The target is a HAD family hydrolase from Corynebacterium.

Target sequence: MRALIVDYCGVLDGAEEDRRRWRKVLTAAKDAGYGTAILSNDPGGPGADPIRSWEDAGYVDTVVLSGEVGVDKPDPEIFRITADRLEVPVNDCILIDDSILNIKGAVESGLIGVYYQQFDRAIVEITGLLGLEGTF

Starting nanobody binder, numbered sequentially along its chain: EVQLLESGGGEVQPGGSLRLSCAASGFIFRHFGMSWYRQAPGKQREWVSEINSRGITKYAESVKGRFTISRDNAKNTLYLQMSSLRAEDTAVYYCAKPRSIRRPDDLEHWGQGTLVTVKP

Predicted complex (target, then binder):
Amino acid sequence: MRALIVDYCGVLDGAEEDRRRWRKVLTAAKDAGYGTAILSNDPGGPGADPIRSWEDAGYVDTVVLSGEVGVDKPDPEIFRITADRLEVPVNDCILIDDSILNIKGAVESGLIGVYYQQFDRAIVEITGLLGLEGTF
Amino acid sequence: EVQLLESGGGEVQPGGSLRLSCAASGFIFRHFGMSWYRQAPGKQREWVSEINSRGITKYAESVKGRFTISRDNAKNTLYLQMSSLRAEDTAVYYCAKPRSIRRPDDLEHWGQGTLVTVKP
Repeated sequence: MRALIVDYCGVLDGAEEDRRRWRKVLTAAKDAGYGTAILSNDPGGPGADPIRSWEDAGYVDTVVLSGEVGVDKPDPEIFRITADRLEVPVNDCILIDDSILNIKGAVESGLIGVYYQQFDRAIVEITGLLGLEGTF
Repeated sequence: EVQLLESGGGEVQPGGSLRLSCAASGFIFRHFGMSWYRQAPGKQREWVSEINSRGITKYAESVKGRFTISRDNAKNTLYLQMSSLRAEDTAVYYCAKPRSIRRPDDLEHWGQGTLVTVKP
């Protein structure tokens, strides 16, 4: 695995404690040499500024918004666009998403899908897949 | 909020030296490439030097061999050591940060600048 791709709504926009833990995990993944992205079905524009702040601060390498690229999750093309921006093959990407349909589309496109319900469950799977050590 | 604050400017005689600093906050400094630009009165802002996250440096031809860019990731600080200063180096010097890690040439954030004056 070479990249972690994370949904925004339902994953990164929750309680402050979970947002702090996400910043820690994404920073650890980057320090370990993984590519990182937010991939969101979002129209873009000024309303996406909260999402873009993660890119600006460096918690992720890039943000991909469906309204800016012209396709939505679970269309395979958006996963290809995201992987291309991270300069990795789609087969080396993990998608974290709270939508079963998006996870299905990602798996059919060759990504590993992690269905997100809560941080404590998802972190066990993510750290196992990426070989990350530490407390998150 | 991203903040960049330059310091270390001043007046100097030709052939003199100055060290500029840029204190950075509001982002994970070690992950970003950083650059210095300068703007002389009545001229366009011009690129001076850059350093990537791994410490690899590049310089404009006009300053090569005289200026040294460096970074201290523990202190979140970018530096420009300037030597053999000339009158044409007189300018306001700015540090700059790109919008994202993957777009190092798309500069979004700038400091307010620090003035370097090299006497004629």

All structures and binding effects here are computational predictions, not experimental measurements.

## Candidate 1

Binder Phe27 in CDR1 rests against target Ala57. Binder Arg102 in CDR3 forms a salt bridge with target Asp61, touches Leu86 and lies near the positively charged Lys30. What do F27Y and R102I do together?

Predicted affinity is lower, so the starting design stays. No reliable pose emerges, and the effects of the two mutations cannot be separated.

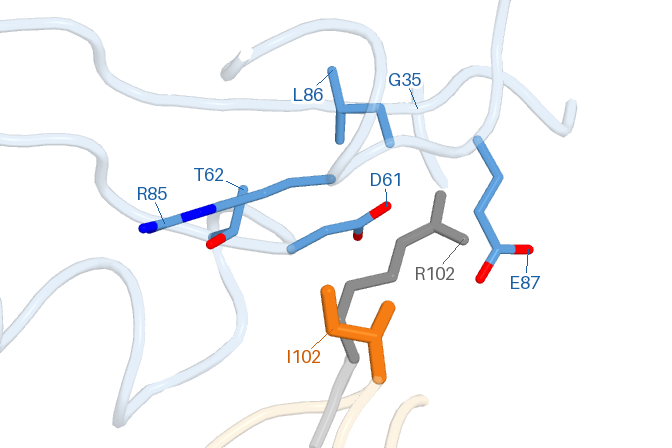
R102I overlaid on the earlier pose near target Asp61, Arg85 and Leu86, with the old side chain gray, the new one orange and target residues blue. The close-ups each come from a single predicted structure, whose polar contacts are dashed; the text counts only contacts that most of the models share.

## Candidate 2

Binder Phe32 lies against target Ala57 and Gly58, while binder His109 touches and hydrogen-bonds to target Asp56. How does F32Y with H109P fare?

The pair has much lower predicted affinity and is dropped, with no dependable pose to inspect. Proline cannot donate histidine's hydrogen bond, and tyrosine's hydroxyl may fit poorly, so either could be responsible.

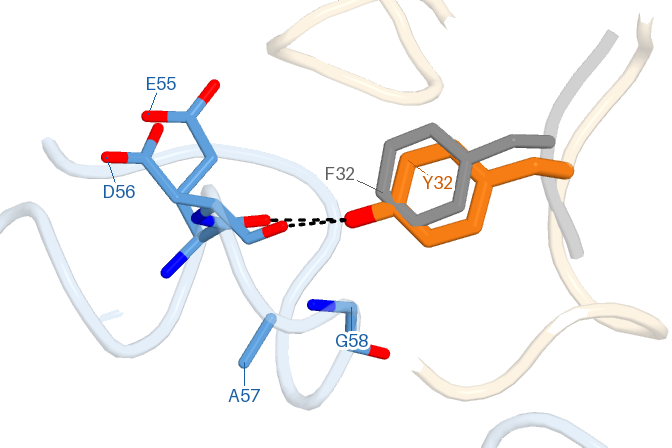
F32Y beside target Ala57 and Gly58.

## Candidate 3

What happens when R102N alone replaces the binder arginine that pairs with target Asp61, touches Leu86 and sits near Lys30?

Predicted affinity is higher, and R102N joins the best design so far. Asn102 still touches target Asp61 and hydrogen-bonds to the backbone of target Arg85. That bond, along with less repulsion from target Lys30, probably outweighs the lost salt bridge.

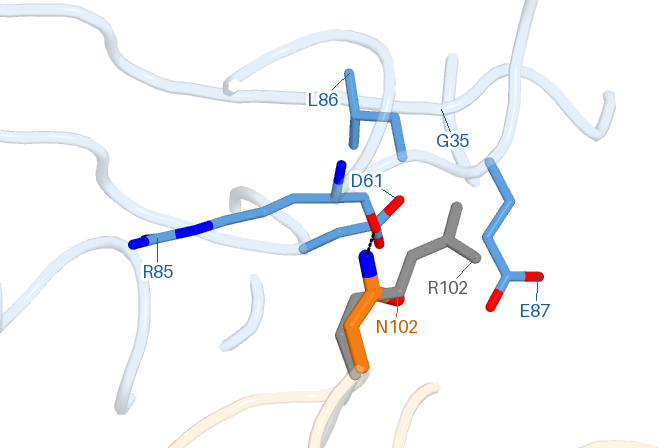
R102N with target Asp61, Arg85 and Leu86.

## Candidate 4

Binder His31 touches target Lys30 and hydrogen-bonds to Asp31 and the Gly58 backbone. Binder Ile101 nestles against target Lys30, Gly58 and Asp61. What follows from H31R with I101P?

Predicted affinity is far lower, and neither mutation is kept. The binder cannot be placed with confidence. Both original residues meet the same patch, which a long cation or a backbone-restricting proline might disturb.

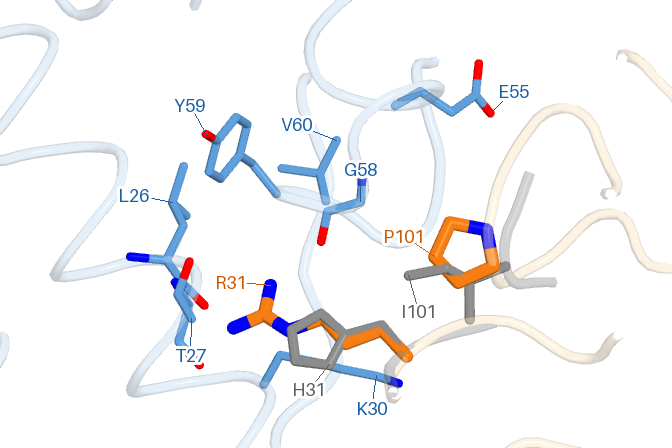
H31R and I101P overlaid on the earlier pose near target Thr27, Lys30 and Gly58.

## Candidate 5

Binder Glu108 in CDR3 has no consistent contact with the target. Does shortening it through E108D matter?

It does: predicted affinity is lower, and glutamate stays. Asp108 lies close to target Asp56, suggesting repulsion between the two carboxylates. Even a mutation that preserves a charge can change where it sits.

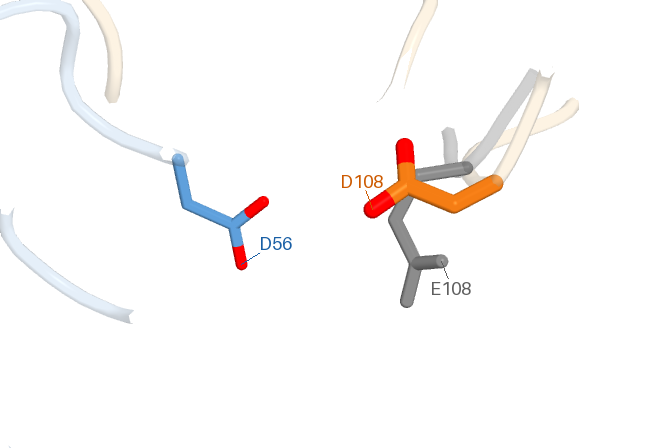
E108D with target Asp56.

## Candidate 6

H31F exchanges a polar ring for a nonpolar one. How does the binder fare without the histidine that touches target Lys30 and hydrogen-bonds to Asp31 and the Gly58 backbone?

Its predicted affinity is higher, so H31F is carried forward with R102N. Phe31 lies across target Thr27, Lys30 and Asp31. Broader packing against the carbon portions of these helix side chains seems to repay the lost hydrogen bonds.

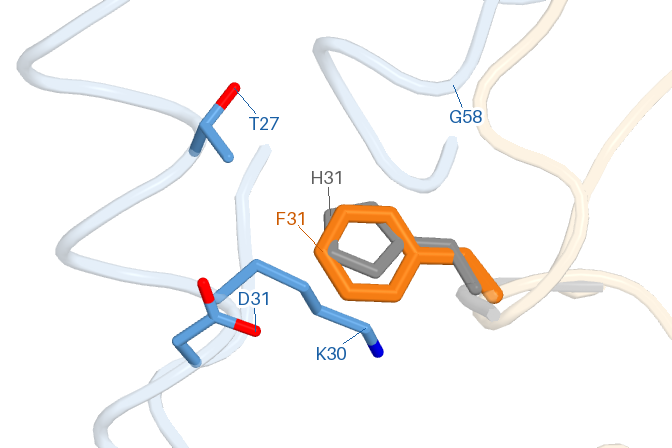
H31F beside target Thr27, Lys30 and Asp31.

## Candidate 7

Binder Phe27 touches target Ala57. Binder Ile28 leans on target Tyr59 and shares a backbone-to-backbone hydrogen bond with Ala57. What comes of enlarging both through F27W and I28F?

Much lower predicted affinity results, and both are discarded. Without a trustworthy pose the cause is uncertain, but extra bulk at either position could keep the two backbones apart.

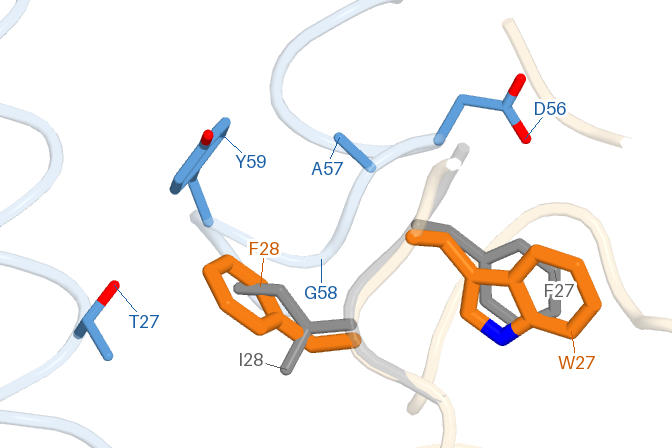
F27W and I28F near target Ala57, Gly58 and Tyr59.

## Candidate 8

Binder Leu107 in CDR3 makes no lasting target contact. What is the effect of L107P?

Predicted affinity is essentially unchanged, and the best design so far keeps leucine. Pro107 makes no lasting contact either, and the loop appears to tolerate its more restricted backbone.

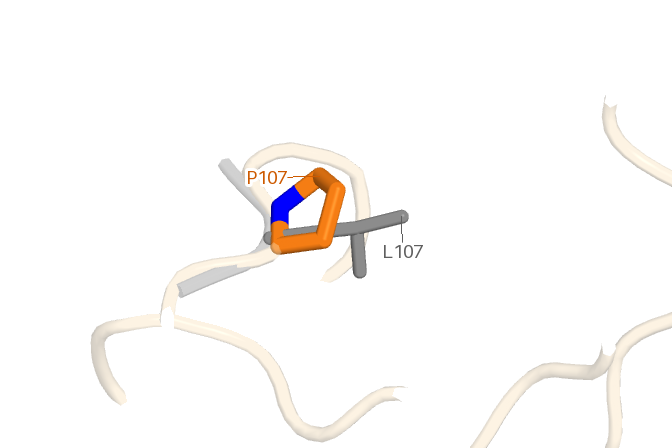
L107P, with no target residue close enough to be drawn.

## Candidate 9

Binder Arg30 forms a salt bridge with target Asp31. What happens when R30L puts a nonpolar side chain there?

Predicted affinity is far lower, so arginine remains. The modelled placement is unreliable, but leucine cannot pair with a carboxylate, making loss of the salt bridge a likely contributor.

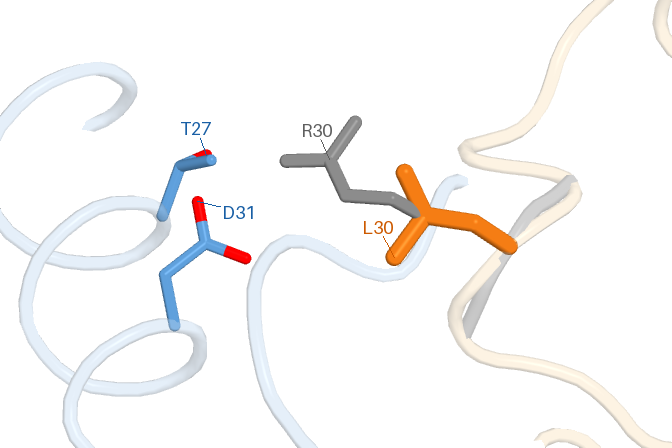
R30L overlaid on the earlier pose near target Thr27 and Asp31.

## Candidate 10

Binder Ser100 sits against target Glu55. How does S100K, which introduces a positive charge, affect the design?

This candidate has much lower predicted affinity and is set aside. No clear pose shows where the lysine goes. It may be too long for the space serine occupies, despite the acidic neighbour.

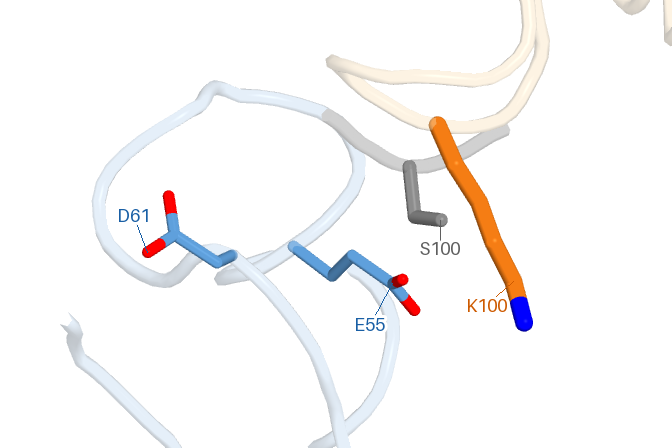
S100K with target Glu55 and Asp61.

## Candidate 11

Binder Arg99 lies near target Arg52, another positive residue. What does R99Y, with its uncharged ring, do?

It leaves predicted affinity far lower, and Arg99 is retained. There is no reliable pose, and the earlier contact does not explain the result, since removing a repulsion would be expected to help.

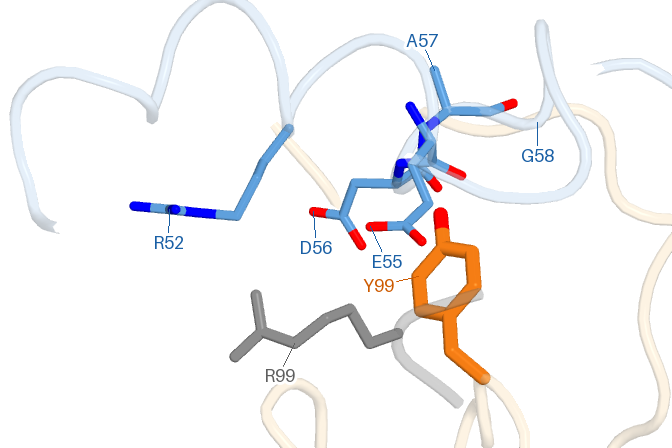
R99Y overlaid on the earlier pose near target Arg52, Glu55 and Asp56.

## Candidate 12

Binder Asn102 touches target Asp61 and hydrogen-bonds to the Arg85 backbone, while binder Leu107 has no regular partner on the target. What about N102I with L107P?

Predicted affinity is higher, and the best design so far now carries Phe31, Ile102 and Pro107. Ile102 fits against target Asp61, Thr62 and Arg85, whereas Pro107 still has no regular contact. Since L107P alone made little difference, isoleucine's packing is the likelier cause. This also casts suspicion on F27Y in candidate 1, although that design differs elsewhere.

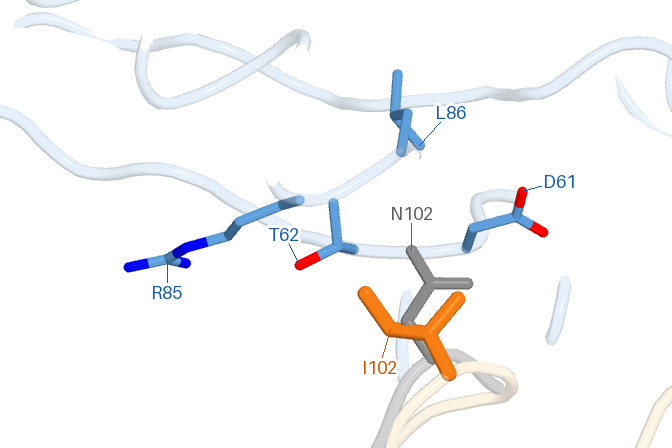
N102I beside target Asp61, Thr62 and Arg85.

## Candidate 13

Binder Ile28 touches target Tyr59 and bonds to the Ala57 backbone, and binder Phe31 spans target Thr27, Lys30 and Asp31. What happens when I28V and F31L shrink both?

The result is much lower predicted affinity, and neither is adopted. Val28 preserves isoleucine's contacts, but Leu31 reaches only target Lys30. In CDR3, Ile101 loses target Asp61 and Ile102 loses target Arg85. The missing ring looks the likelier cause, though neither mutation is tested alone.

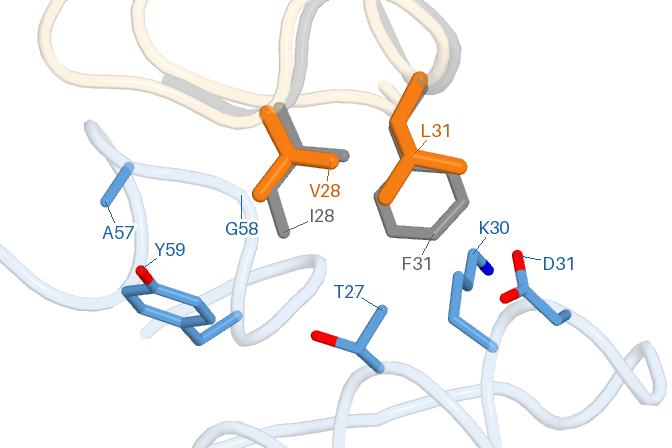
I28V and F31L with target Thr27, Lys30, Asp31, Ala57 and Tyr59.

## Candidate 14

Binder Arg30 pairs with target Asp31, and binder Ile101 meets target Lys30, Gly58 and Asp61. How do R30S and I101P fare together?

Predicted affinity is lower, so both are left behind. Ser30 has no stable contact, and Pro101 keeps only target Asp61. Binder Ser100 gains a hydrogen bond to that residue's backbone, but binder Ile102 loses target Thr62 and Arg85. The new bond apparently cannot offset the lost salt bridge and packing.

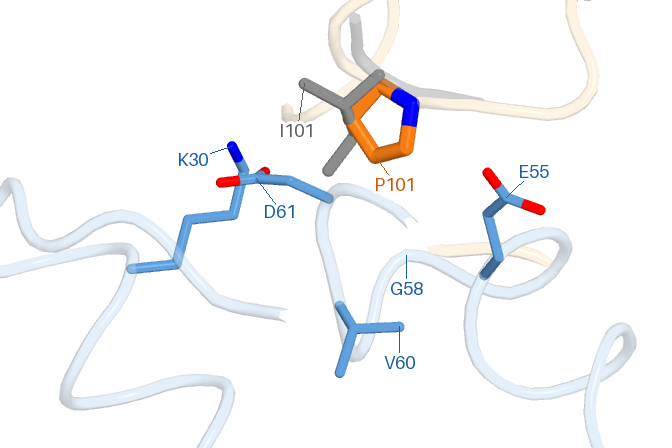
I101P near target Lys30, Gly58 and Asp61.

## Candidate 15

Binder Phe32 covers target Ala57 and Gly58. What does the smaller, more polar ring of F32H bring?

Far lower predicted affinity follows, and phenylalanine stays. The pose is uncertain, but alanine and glycine offer no side-chain hydrogen-bond partners, so this spot plausibly prefers a nonpolar ring. That would also fit candidate 2, which includes F32Y.

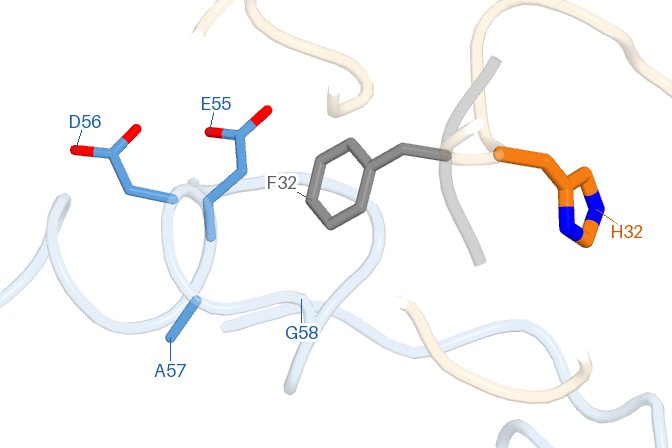
F32H beside target Ala57 and Gly58.

## Candidate 16

Binder Phe31 rests on target Thr27, Lys30 and Asp31. What happens when F31R places a cation on this patch of mixed charge?

Predicted affinity is much lower, and Phe31 is kept. No convincing pose is found. Arginine gives up the ring's packing and may be repelled by target Lys30, which could also apply in candidate 4.

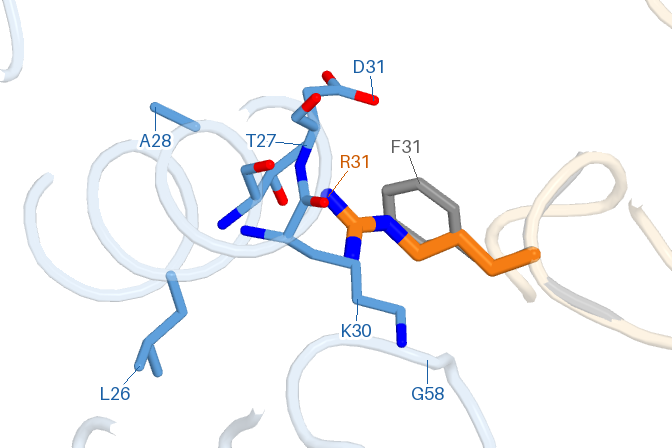
F31R overlaid on the earlier pose near target Thr27, Lys30 and Asp31.

## What the predictions favor

Candidate 12 is the best design overall. It differs from the start by H31F, R102I and L107P, and has far higher predicted affinity and a confidently modelled interface.

Final sequence: EVQLLESGGGEVQPGGSLRLSCAASGFIFRFFGMSWYRQAPGKQREWVSEINSRGITKYAESVKGRFTISRDNAKNTLYLQMSSLRAEDTAVYYCAKPRSIIRPDDPEHWGQGTLVTVKP

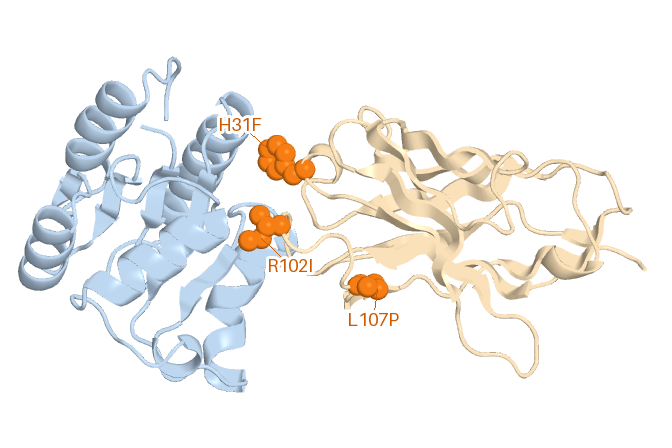
The final complex, with the target pale blue, the binder pale orange and side chains that differ from the start as orange spheres.

In the binder's CDR1, the predictions favor nonpolar rings at position 31, across target Thr27, Lys30 and Asp31, and at position 32, over target Ala57 and Gly58. Positive Arg30 supplies the salt bridge to target Asp31. Binder Phe27 and Ile28 add hydrophobic packing on target Ala57 and Tyr59, with a backbone hydrogen bond from Ile28.

In CDR3, they favor branched nonpolar side chains at 101 and 102 around target Asp61, and a small serine at 100 beside target Glu55. Binder Arg99 lies against target Glu55 and Asp56 in the final model. That same Asp56 takes a salt bridge from binder Lys97 and a hydrogen bond from binder His109. Position 107 accepts leucine or proline.

The predictions argue against binder Leu30, Arg31, His32, Tyr99, Lys100 and Asp108. Larger residues at 27 and 28, smaller ones at 28 and 31, and proline at 101 or 109 also look unfavorable, though that evidence comes only from paired mutations.